A binder for this site on SixA, a phosphohistidine phosphatase from Alteromonadaceae, has to satisfy two kinds of chemistry. Charged and polar groups need well-placed partners to compensate for the water they lose, while the methionine, proline, leucine and tyrosine nearby offer surfaces that call for a close fit in shape.

The target sequence is: MLFIMRHGEAEPPRFDDKSRQLTDNGRKQVTLAAQWLIDTYCDNRTIDLALVSPYRRTRQSFDMLSLDIAFNAMEISEDITPDGDPELVSDYLAARISSAQAKGKPIQRLMLVSHMPLVSYLVDTLSDAYTTSLFATASVAVIRYSVADGKGSLQAHYQGR

The starting design is a helical minibinder of 63 residues: MSDEEVEETRALVRALAVEGTRAAEQVMHAIYILLSYKEKAGEISPLERELKAELERILAPNR

It meets the target through its second helix and its C-terminal tail. All structures and changes in binding described here come from computation, and none has been checked by experiment. Each candidate is compared with the parent sequence, meaning the best design up to that point.

## Candidate 1: Y37W

Y37, on the binder's second helix, rests against target Y121 and hydrogen-bonds to target D124. With tryptophan there, the design ranks far lower, and no reliable bound arrangement emerges. The larger ring lacks tyrosine's hydroxyl, so it may both crowd the site and leave D124 without its partner.

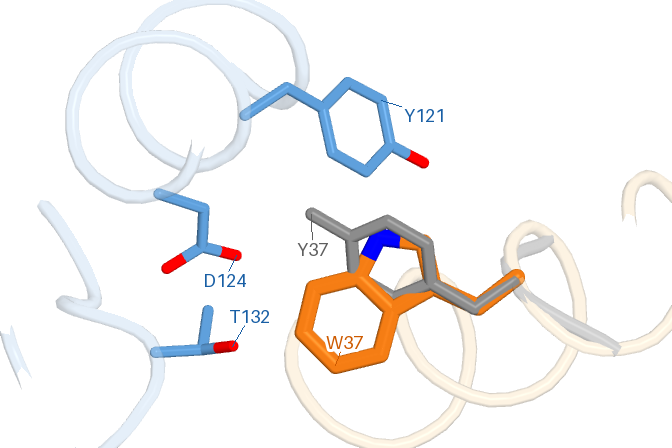
Y37W overlaid on the parent's pose, with the old side chain in gray, the new one in orange and target Y121, D124 and T132 in blue. Each close-up shows one of several predicted models, with close polar atoms joined by dashes; the text goes by what most predictions agree on, which may be fewer bonds.

## Candidate 2: R22L/N62G

On the second helix, R22 hydrogen-bonds to the backbone of target G160 and R161, while in the tail the backbone of N62 bonds to target R6. The double substitution is strongly disfavored by the calculation, which cannot place the binder with any certainty. Leucine's side chain cannot hydrogen-bond and glycine may loosen the tail, but the two effects cannot be separated here.

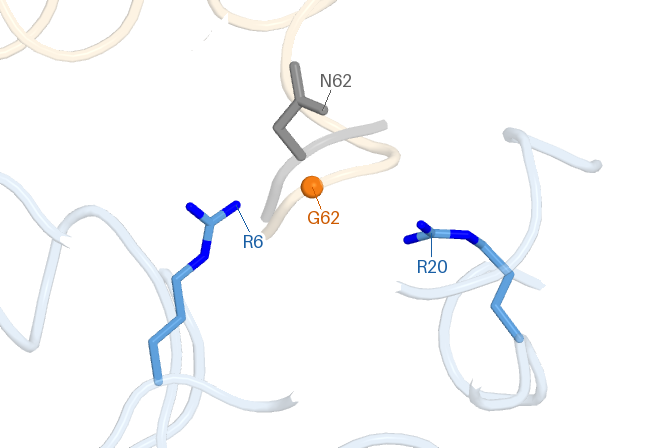
N62G with target R6 and R20.

## Candidate 3: A30L/A60F

Binder A30 sits against target L134, and A60, on the third helix, only grazes target D17 and R20. Enlarging both is predicted to weaken binding severely. The resulting model is too uncertain to read for contacts. Crowding is plausible, though either substitution could be responsible.

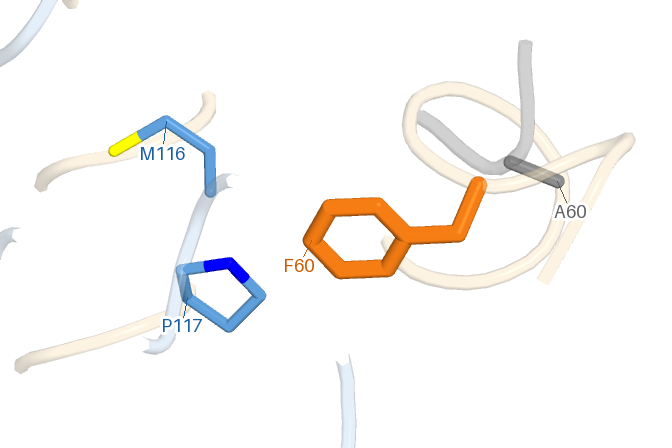
A60F superimposed on the parent's pose, near target M116 and P117.

## Candidate 4: Y32A

The ring of Y32, on the second helix, lies against target P117. Cut back to alanine, the design is expected to be a weaker binder. A32 only brushes target Y121, and binder R22 loses its bond to the backbone of target R161. Aromatic rings pack well on proline, and a methyl group probably cannot span the gap.

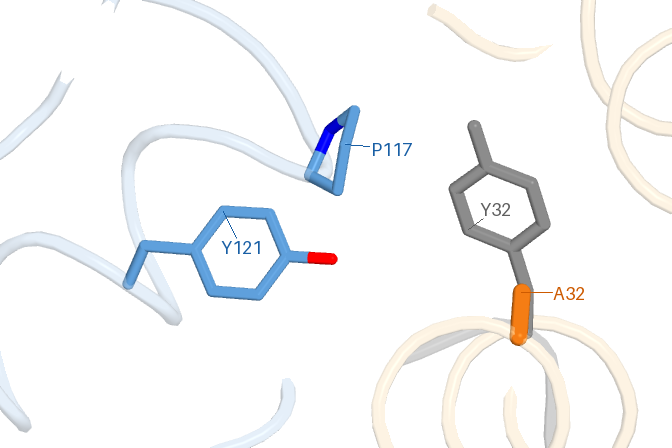
Y32A beside target P117 and Y121.

## Candidate 5: Y32V

Valine now replaces the same tyrosine over target P117. This candidate also ranks lower. V32 makes only glancing contact with target Y121, and the bond from binder R22 to target R161 is again lost, although binder R63 picks up contact with P117. A short hydrophobic side chain seems a poor stand-in for the ring.

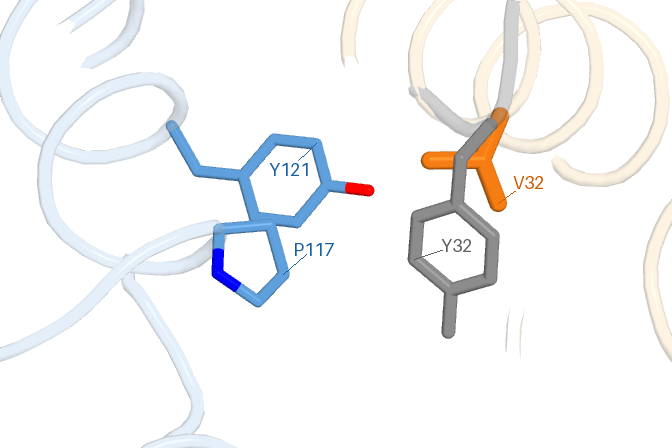
Y32V with target P117 and Y121.

## Candidate 6: R63H

The binder's terminal R63 forms a salt bridge with target D83, leans on target P82, and hydrogen-bonds through its backbone to target H7 and R57. The histidine variant is predicted to bind far worse and yields no trustworthy complex. Shorter and mostly uncharged, histidine is unlikely to reproduce the pairing with D83.

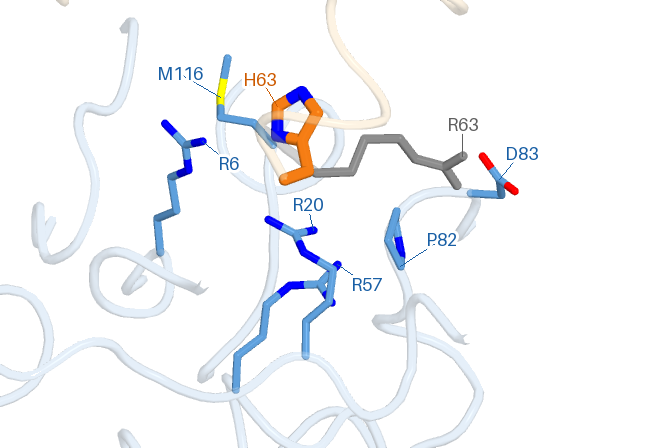
R63H laid over the parent's pose, among target R6, R20, R57, P82, D83 and M116.

## Candidate 7: Q26L

The parent sequence is still the starting design, whose second-helix Q26 touches target L134 and hydrogen-bonds to target Q159. Leucine here is predicted to strengthen binding. L26 gives up the hydrogen bond but nestles against both L134 and A136 of the target, suggesting that this patch values nonpolar cover more than a polar link. Q26L is carried forward.

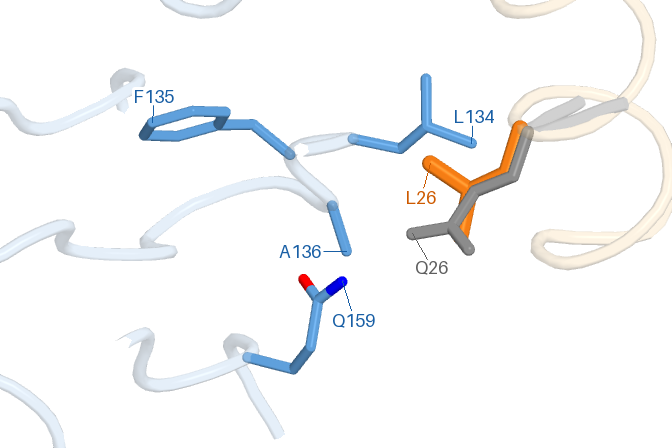
Q26L with target L134, F135, A136 and Q159.

## Candidate 8: E4A/R22Q

E4, on the first helix, has no lasting contact with the target. Binder R22 now touches target A136 as well as bonding to the backbone of target G160 and R161. The calculation favors this pair of substitutions, and both join the parent sequence.

Q22 stays against A136 and hydrogen-bonds to the backbone and side chain of target T137, while binder L26 loses its contact with target L134. A4 does not engage the target. The new bonds are a plausible source of the gain, but neither substitution is tested alone.

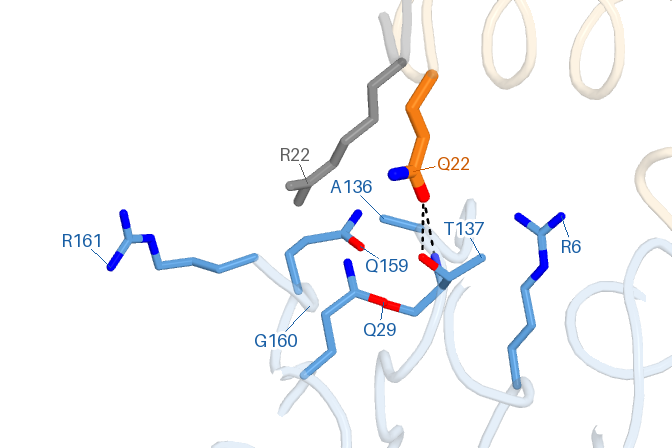
R22Q among target residues including A136, T137, G160 and R161.

## Candidate 9: Y32F

This substitution removes just the hydroxyl from binder Y32, the residue covering target P117. The ranking is essentially unchanged, and tyrosine stays. F32 keeps the proline contact. Set beside alanine and valine, this suggests that the ring is the useful part.

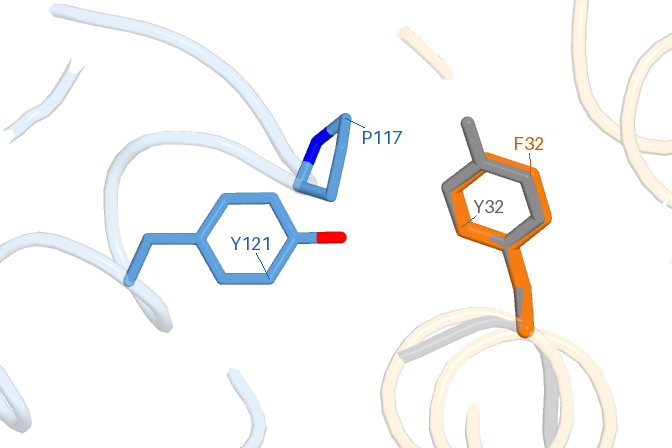
Y32F next to target P117 and Y121.

## Candidate 10: H29W

H29, on the binder's second helix, lies against target M116. The tryptophan variant ranks higher and becomes the parent sequence. W29 retains M116 and also reaches target P117, so its broader ring system probably buries more of this nonpolar loop.

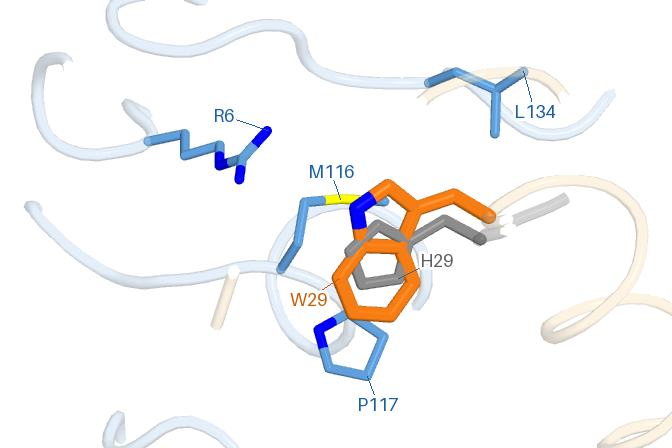
H29W with target R6, M116, P117 and L134.

## Candidate 11: R10M

R10 belongs to the first helix and has no regular partner on the target. Methionine leaves predicted binding about where it was and is not kept. M10 makes no persistent contact either, as befits a position outside the interface.

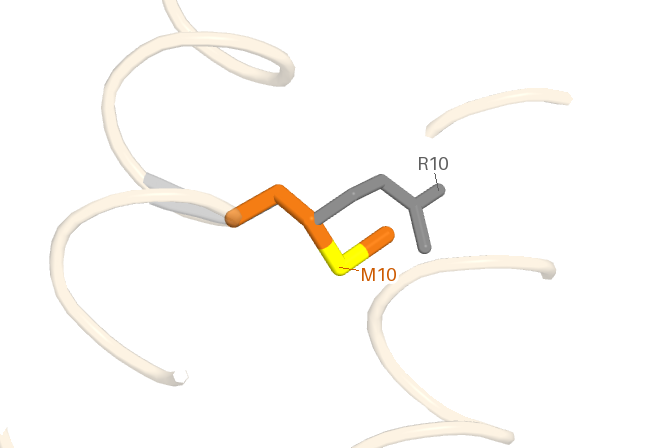
R10M, with no target residue near enough to draw.

## Candidate 12: R63Y

Tyrosine replaces the tail arginine that pairs with target D83 and contacts target H7, R57 and P82. The design is predicted to bind worse. Y63 preserves the backbone hydrogen bonds and the P82 contact and adds target P117, but the salt bridge is gone. The extra packing apparently does not repay the lost charge pair.

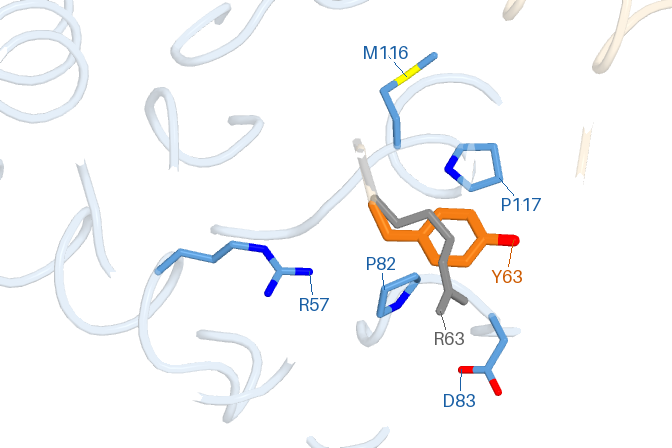
R63Y among target R57, P82, D83, M116 and P117.

## Candidate 13: N62Y

Tail residue N62 holds target R6 through a backbone hydrogen bond. With tyrosine in its place, the candidate ranks about level with the parent sequence, which is retained. Y62 makes the same bond, presumably because that bond does not involve the binder's side chain.

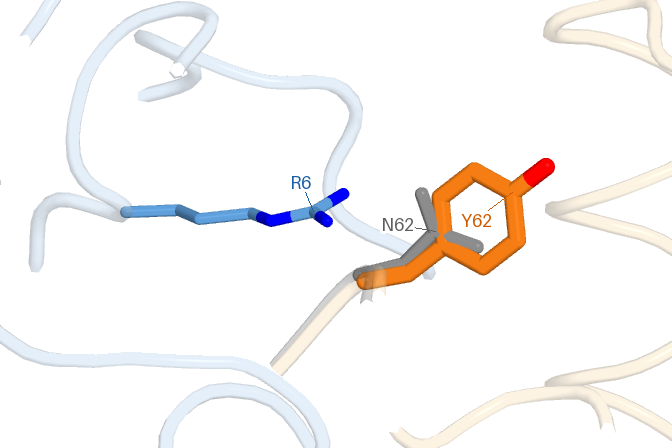
N62Y beside target R6.

## Candidate 14: N62Q

Glutamine lengthens binder N62, the partner of target R6, by one carbon. The calculation shows no real preference, so asparagine remains. The backbone bond to R6 survives again, supporting the idea that this position accepts quite different side chains.

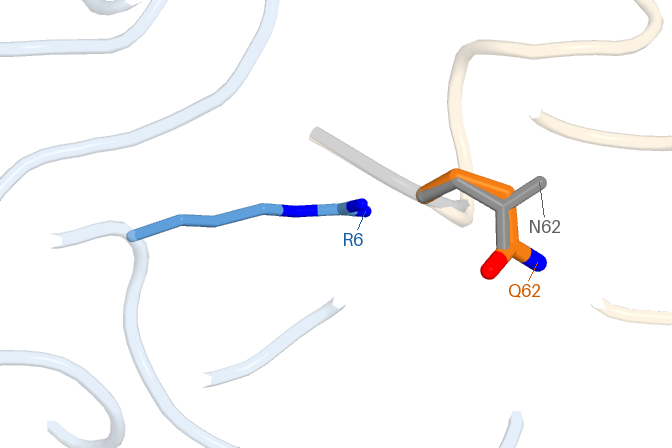
N62Q with target R6.

## Candidate 15: V27T

V27 is on the second helix but does not consistently touch the target. Threonine, similar in shape and more polar, is expected to bind about equally well and is not adopted. T27 likewise stays out of the interface, which probably explains the indifference.

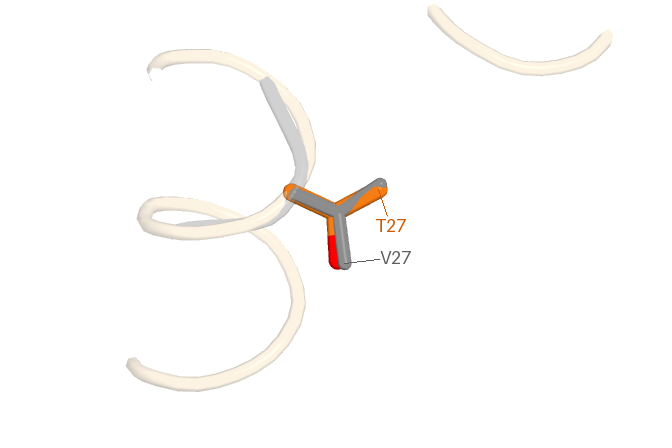
V27T, with no target residue within drawing range.

## Candidate 16: W29T/N62Y

Binder W29 covers target M116 and P117, and the backbone of N62 bonds to target R6. Changing both makes the design rank far lower. T29 touches M116 but not P117, Y62 keeps its backbone bond, and binder Q22 gains a hydrogen bond to target T137 in this comparison. Since N62Y alone makes little difference to the same parent sequence, losing the tryptophan is the likely cause.

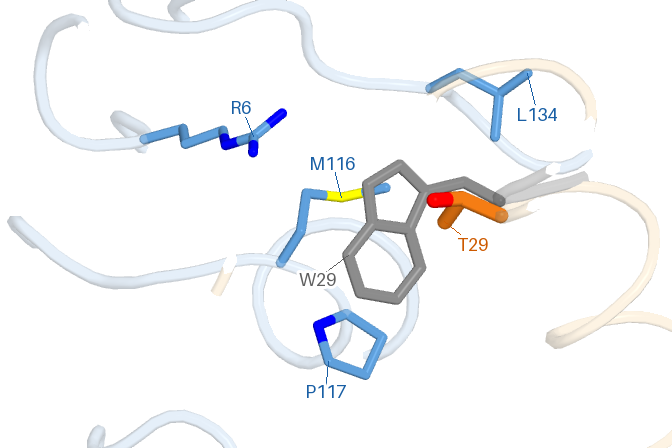
W29T with target R6, M116, P117 and L134.

## What the site asks of a binder

The best design overall is candidate 10, which carries E4A/R22Q/Q26L/H29W: MSDAEVEETRALVRALAVEGTQAAELVMWAIYILLSYKEKAGEISPLERELKAELERILAPNR

It ranks far higher than the start, and its interface is modelled with confidence. In that model, binder L26 touches both L134 and A136 of the target.

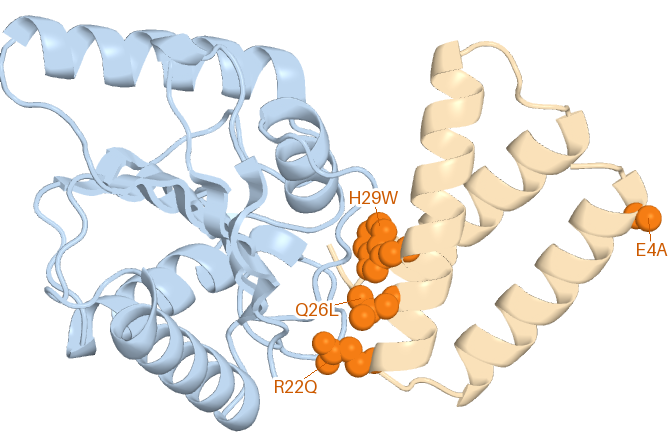
The whole final complex, with the target in pale blue, the binder in pale orange and the side chains that differ from the start as orange spheres.

Along the binder's second helix, the predictions favor well-fitted nonpolar cover: leucine at 26, tryptophan at 29 across target M116 and P117, and tyrosine or phenylalanine at 32 against P117. Binder A30 and I33 complete this face, though neither is varied on its own.

Polar contacts flank that patch. The favored design has glutamine at 22 for target T137, tyrosine at 37 for target Y121 and D124, and arginine at 63 for target D83. Binder E25 pairs with target R6, S36 bonds to target Y121, and P61 meets target P13 and R20, but their importance is untested. The rest of the tail's backbone engages target R6, H7 and R57.

Binder positions 10 and 27 tolerate the substitutions tried, and 62 accepts tyrosine or glutamine. The predictions argue against small side chains at 29 or 32, tryptophan at 37, and giving up the arginine at 63. They also disfavor R22L/N62G and A30L/A60F, without showing which member of each pair is at fault.